# Design review: a nanobody against a Cytophagales nucleotidyltransferase

The target is a nucleotidyltransferase from Cytophagales, and the sequence used may be a single domain of it. The site is a mostly helical surface with a short loop, mixing hydrophobic and polar side chains.

Target sequence: MKVLPRSVEKCLADYKDSLEELKDIRDLAKSKGLNEKLEQKIIRVFEITHELALTTIGEYFKKEGRKPFSGSRDATVDAFHEDLIDDGEGWLDMIICRIKYNPIYPEDYQPVLVQNILGRYIKLFENFERKMSAKLGD

Starting nanobody: EVQLVESGGGLVQPGGSLRLSCVGSGRTLSENAMGWYRQAPGQEPEFLARIIIGDFLSYADSVKGRFTISRDLAKSTVYLQMDYLKPEDTAVYYCNARDSRTGEAAWGQGTQVTVSS

Nothing here has been measured; both the structures and the outcomes come from computational prediction. Residues are numbered sequentially along each chain, without an antibody numbering scheme.

In the starting model, the nanobody's CDR2 loop lies against the target from Arg26 to Leu34 and also reaches Pro111, Gln115 and Leu118. CDR1 meets target Gln115, while CDR3's contacts include target Val112 and Asn116. Each round makes one change to the current lead, the best design so far, and is judged against it.

## CDR2 and neighbouring CDR3

Round 1 puts asparagine in place of Asp55 in CDR2, which is predicted to weaken binding. The aspartate only grazes target Lys30, and the variant cannot be placed reliably on the target. Losing a negative charge near that lysine may matter, though so faint a contact is thin evidence. Asp55 stays.

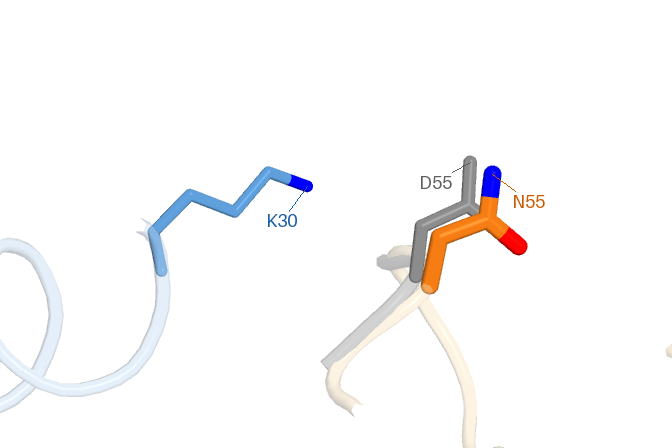
Asparagine in place of Asp55 near target Lys30, with the old side chain gray, the new one orange and the target blue. Dashes in these pictures mark polar contacts in a single prediction; the description keeps to bonds found in a majority of the models.

In round 2, lysine in place of Ile53 in CDR2 is expected to help. Both residues rest against target Gln115 and hydrogen-bond to it through their backbone, but now the backbone of nanobody Glu31 bonds to it as well. The benefit may therefore come from how the neighbouring loop settles. This variant becomes the current lead.

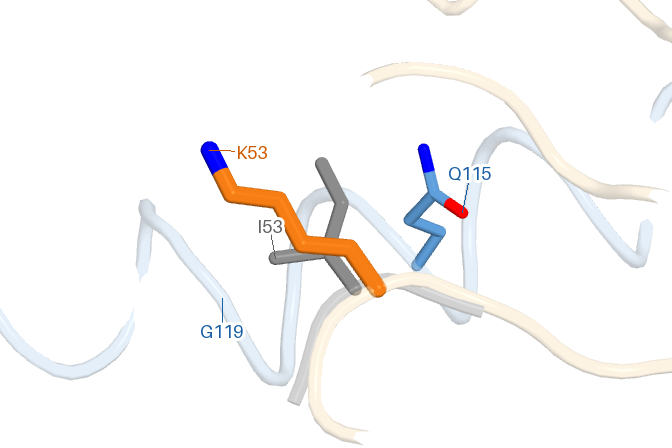
Lysine in place of Ile53, with target Gln115 and Gly119.

Round 3 tries phenylalanine in place of Arg98 in CDR3, and predicted binding is sharply reduced. The arginine lies against target Asp108 and forms a salt bridge with it, whereas the variant has no dependable binding mode. An uncharged ring is probably a poor partner for this acidic spot. Arg98 is retained.

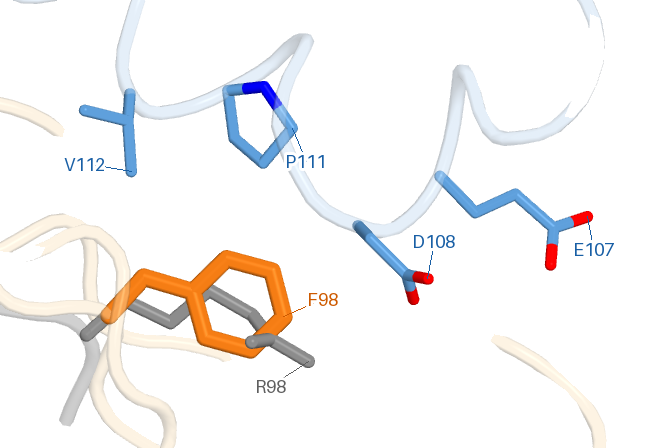
Phenylalanine in place of Arg98, with target Glu107, Asp108, Pro111 and Val112.

With leucine in place of Ile52 in CDR2, round 4 outperforms the current lead in silico. Isoleucine contacts target Val114 and Gln115; leucine keeps Gln115 and trades Val114 for Leu34. Moving the branch point outward plausibly suits this hydrophobic patch without adding bulk. The change is carried forward.

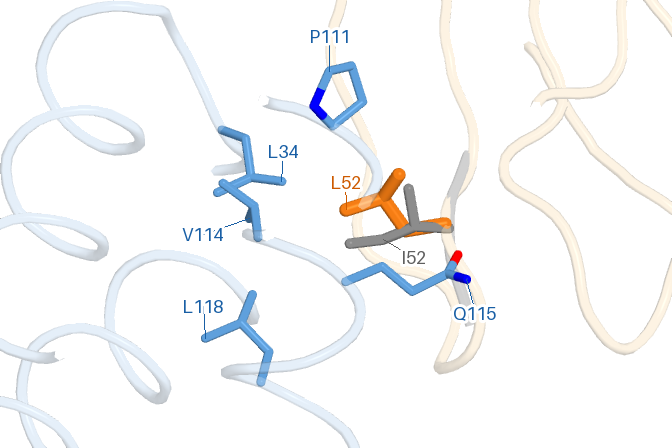
Leucine in place of Ile52, with target Leu34, Pro111, Val114, Gln115 and Leu118.

Round 5, leucine in place of Phe56 in CDR2, is predicted to destabilize the complex severely. The ring nestles among target Arg26, Ala29, Lys30, Leu34 and Leu118, and without it the model finds no convincing arrangement. Leucine is also hydrophobic, but probably lacks the broad, flat face needed to span these residues. Phe56 stays.

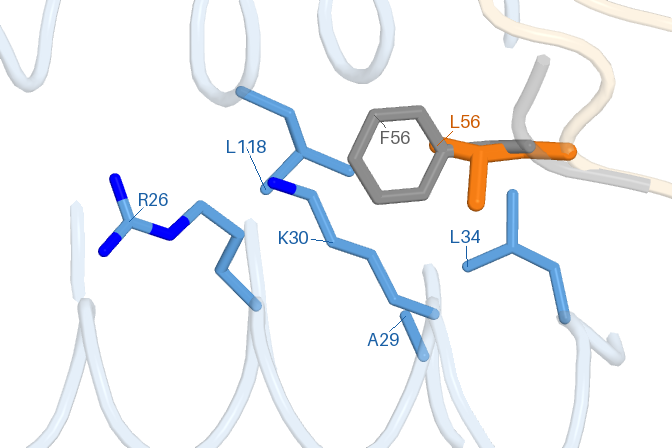
Leucine in place of Phe56, with target Arg26, Ala29, Lys30, Leu34 and Leu118.

Isoleucine in place of Arg50, at the start of CDR2, is expected to hurt badly in round 6. Arginine leans on target Pro111, while the variant's position on the target is uncertain. A shorter, branched side chain may fail to reach the proline, although that contact alone hardly explains so large a loss. The change is dropped.

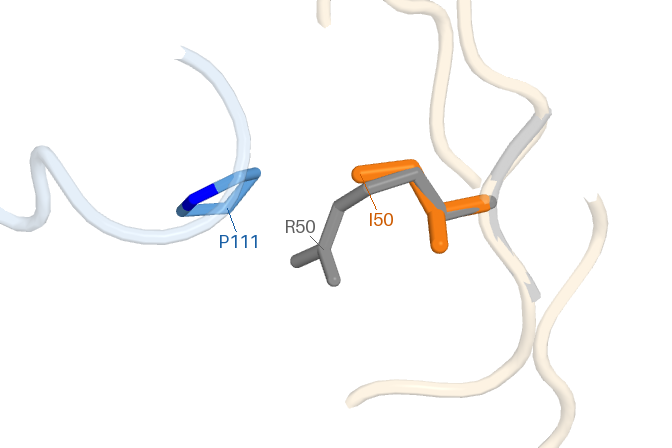
Isoleucine in place of Arg50 near target Pro111, with the variant overlaid on the earlier design's pose.

Round 7 places alanine in place of Ser100 in CDR3, and predicted binding is improved. The hydrogen bond to target Asn116 comes from the nanobody's backbone and survives the change. The serine hydroxyl seems dispensable, but the contacts do not show why removing it helps. Ala100 joins the current lead.

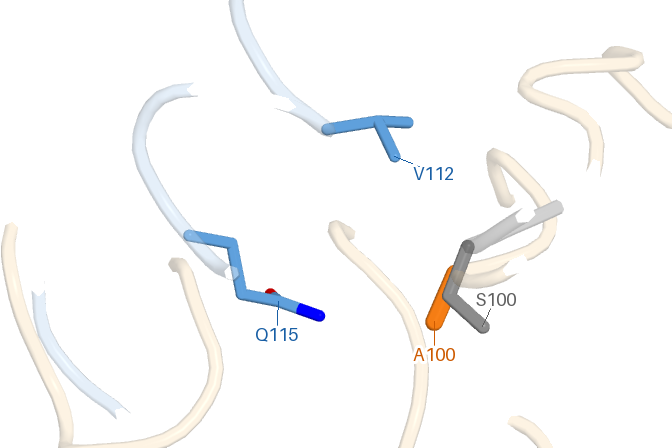
Alanine in place of Ser100, with target Val112 and Gln115.

In round 8, tryptophan in place of Phe56 underperforms in silico. The larger ring keeps the other partners of phenylalanine but loses target Leu34. Nanobody Leu52 also shifts from target Leu34 to Val114, Gly54 loses its backbone hydrogen bond to target Lys30, and Arg98 loses its salt bridge to target Asp108.

Target Glu39 gains a salt bridge with nanobody Arg50 and a hydrogen bond with Ser58, apparently too little to compensate. Together with the leucine result, this suggests a hollow sized for phenylalanine, which is kept.

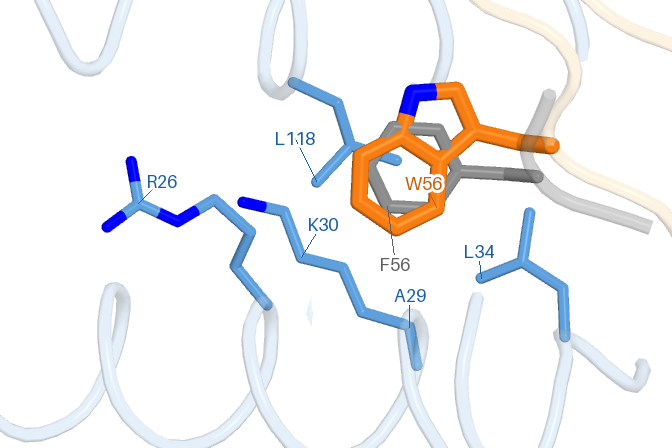
Tryptophan in place of Phe56, with target Arg26, Ala29, Lys30, Leu34 and Leu118.

## CDR3 along target Lys100 to Val112

Round 9 introduces isoleucine in place of Thr102 and is predicted to weaken binding. Threonine brushes target Lys100 and Tyr109, and isoleucine only Lys100. These marginal contacts explain little, though a larger hydrophobic group may be unwelcome where it has so little to lie against. Thr102 remains.

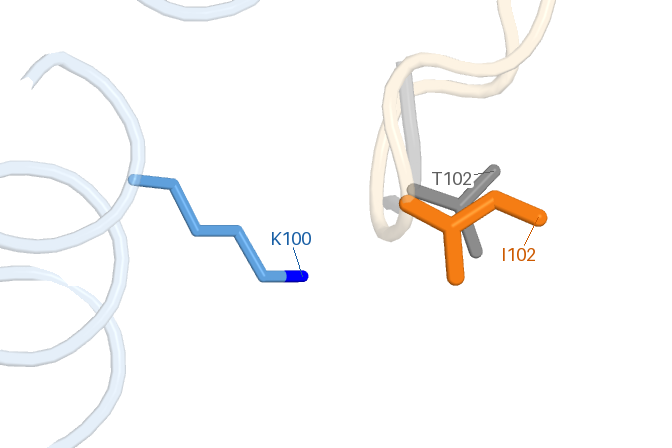
Isoleucine in place of Thr102, with target Lys100.

Valine in place of Arg98 is expected to hurt in round 10. In the current lead, arginine rests on target Asp108, pairs with its charge and hydrogen-bonds to its backbone. Valine gives all this up for a glancing contact with target Val112. Since phenylalanine also falls short, the position probably needs arginine's combination of reach and polar chemistry, and it is left as it is.

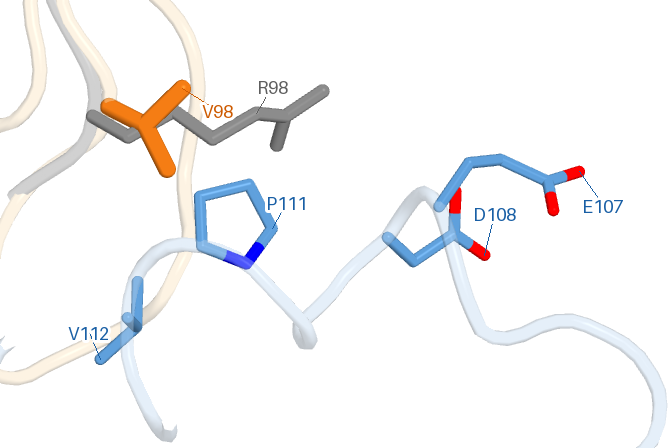
Valine in place of Arg98, with target Glu107, Asp108, Pro111 and Val112.

## CDR1 and the edges of the interface

Round 11 puts proline in place of Ala33 in CDR1, which is predicted to stabilize the complex. Alanine scarcely reaches target Pro111 and Gln115, whereas proline sits against both and against Val112. Nanobody Leu52 also picks up target Val114. The compact ring likely fills a small gap and may stiffen the loop. Pro33 is adopted.

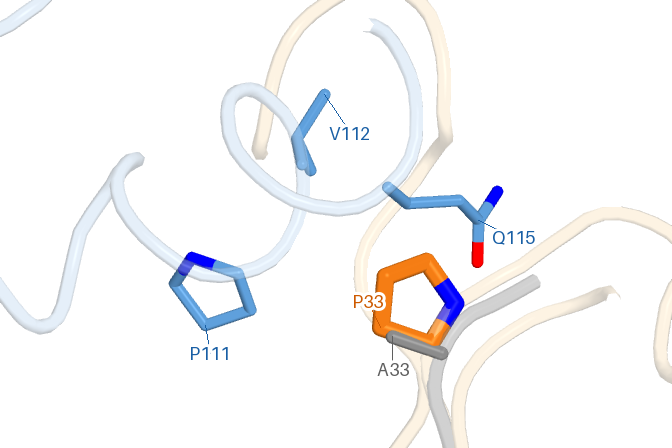
Proline in place of Ala33, with target Pro111, Val112 and Gln115.

With serine in place of Thr102 in CDR3, round 12 leaves predicted binding essentially unchanged. Both residues skim target Lys100 and Tyr109. Set beside the isoleucine result, this suggests that a small polar residue suffices and the methyl group adds little. The current lead keeps threonine.

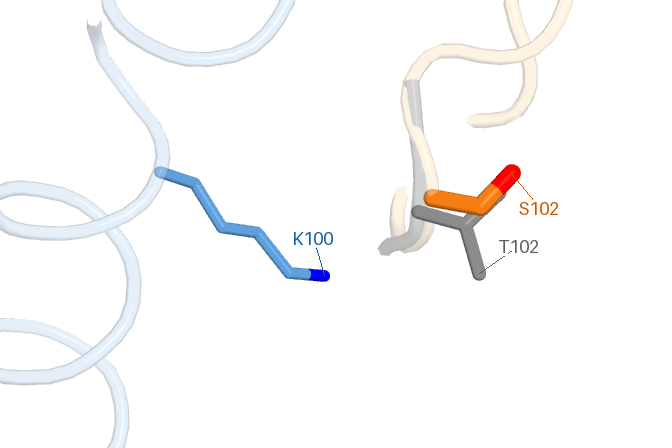
Serine in place of Thr102, with target Lys100.

Round 13, isoleucine in place of Thr28 in CDR1, performs about as well as the current lead in silico. Neither residue has a lasting contact with the target, which probably explains the tolerance. Nanobody Arg98 loses a hydrogen bond to the backbone of target Glu107 at no evident cost. The change is not kept.

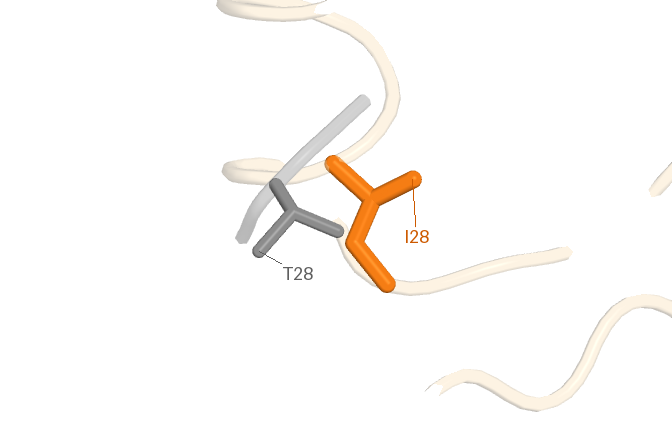
Isoleucine in place of Thr28, with no target residue near enough to draw.

In round 14, leucine in place of Pro33 is predicted to weaken binding greatly. Leucine still meets target Pro111, Val112 and Gln115, but hydrogen bonds disappear elsewhere: from the backbone of nanobody Glu31 to target Gln115, and from Arg98 to the backbones of target Glu107 and Asp108. A bulkier, more flexible residue may displace the surrounding loops even while keeping its own partners. Pro33 stays.

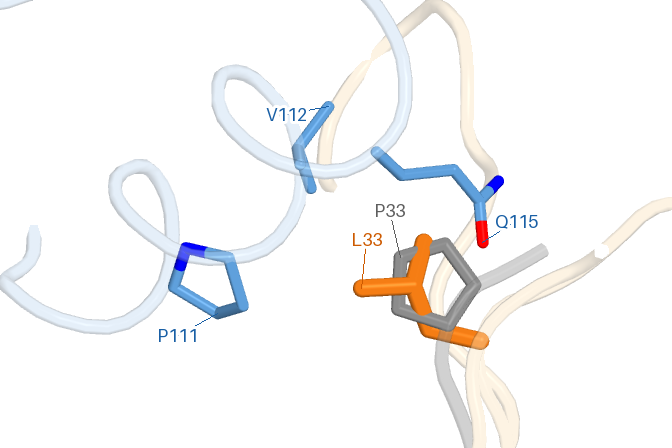
Leucine in place of Pro33, with target Pro111, Val112 and Gln115.

Asparagine in place of Asp99 in CDR3 is expected to make little difference in round 15. Either side chain only grazes target Val112, so the negative charge seems to contribute little here. Asp99 is retained.

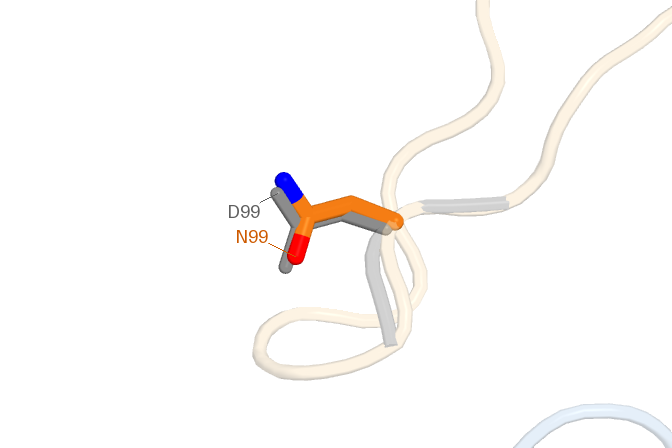
Asparagine in place of Asp99, with no target residue within drawing range.

Round 16 tries leucine in place of the nanobody's Met34 in CDR1, and predicted binding is about the same. Neither residue engages the target consistently, and the two are similar in size and hydrophobicity. The bond from nanobody Arg98 to the backbone of target Glu107 again drops out without a clear penalty. Methionine stays.

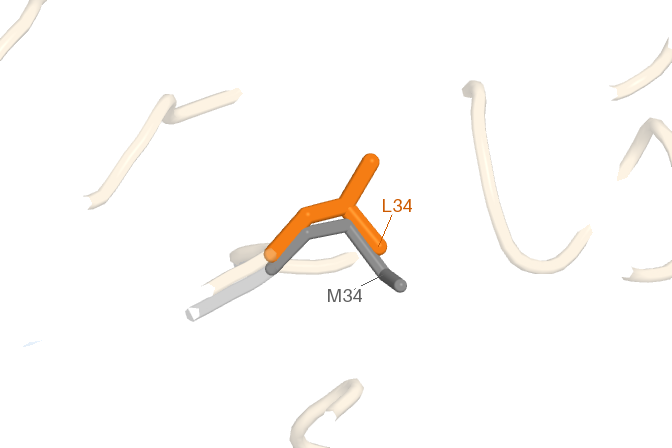
Leucine in place of nanobody Met34, with no target residue close enough to show.

In round 17, valine in place of Leu57 in CDR2 is predicted to leave the complex about as stable as before. Both make a backbone-to-backbone hydrogen bond with target Leu34, which presumably depends little on which of these side chains is present. Leu57 is kept.

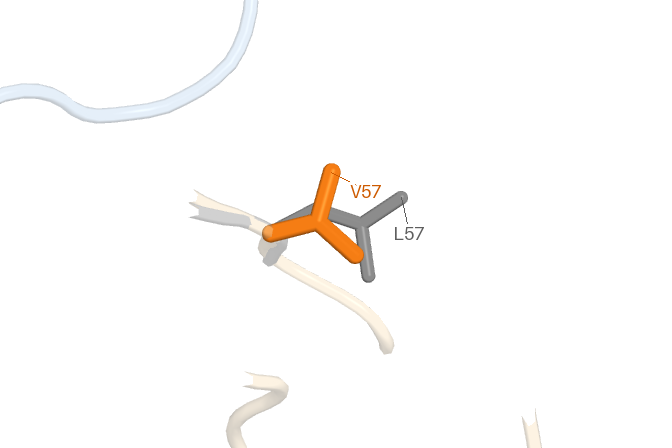
Valine in place of Leu57, with no target residue near enough to appear.

## The interface as a whole

The best design overall is the one from round 11, carrying Pro33, Leu52, Lys53 and Ala100. It far outperforms the starting nanobody in silico, and its interface is predicted with confidence.

Final sequence: EVQLVESGGGLVQPGGSLRLSCVGSGRTLSENPMGWYRQAPGQEPEFLARILKGDFLSYADSVKGRFTISRDLAKSTVYLQMDYLKPEDTAVYYCNARDARTGEAAWGQGTQVTVSS

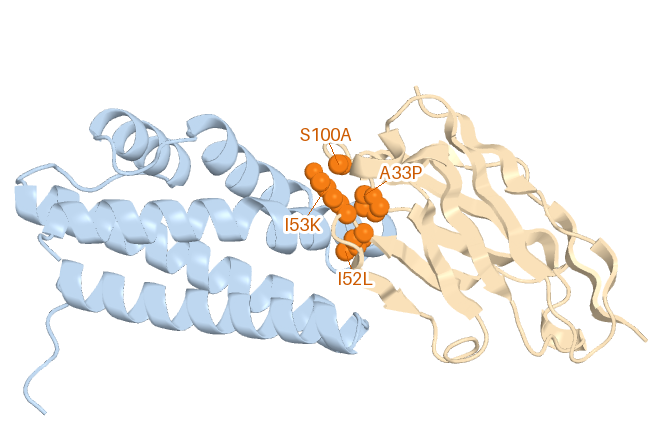
The whole final complex, with the target pale blue, the nanobody pale orange and the side chains that differ from the start as orange spheres.

The predictions favor a binder with closely fitted hydrophobic side chains. Phenylalanine at 56 spans the hollow around target Ala29, Leu34 and Leu118. Leucine at 52 bridges target Leu34, Val114 and Gln115, and proline at 33 fits against target Pro111, Val112 and Gln115.

Around these, they favor arginine at 98 for polar contacts at target Asp108, arginine at 50 against target Pro111, lysine at 53 beside target Gln115, and alanine at 100. The backbones of nanobody Glu31, Lys53, Gly54 and Leu57 supply hydrogen bonds, so loop shape probably deserves as much care as side-chain choice.

They disfavor the hydrophobic replacements tried for either arginine, a smaller or larger residue at 56, leucine at 33, isoleucine at 102 and asparagine at 55. The changes tried at nanobody positions 28, 34, 57 and 99, like serine at 102, are tolerated but bring no predicted gain.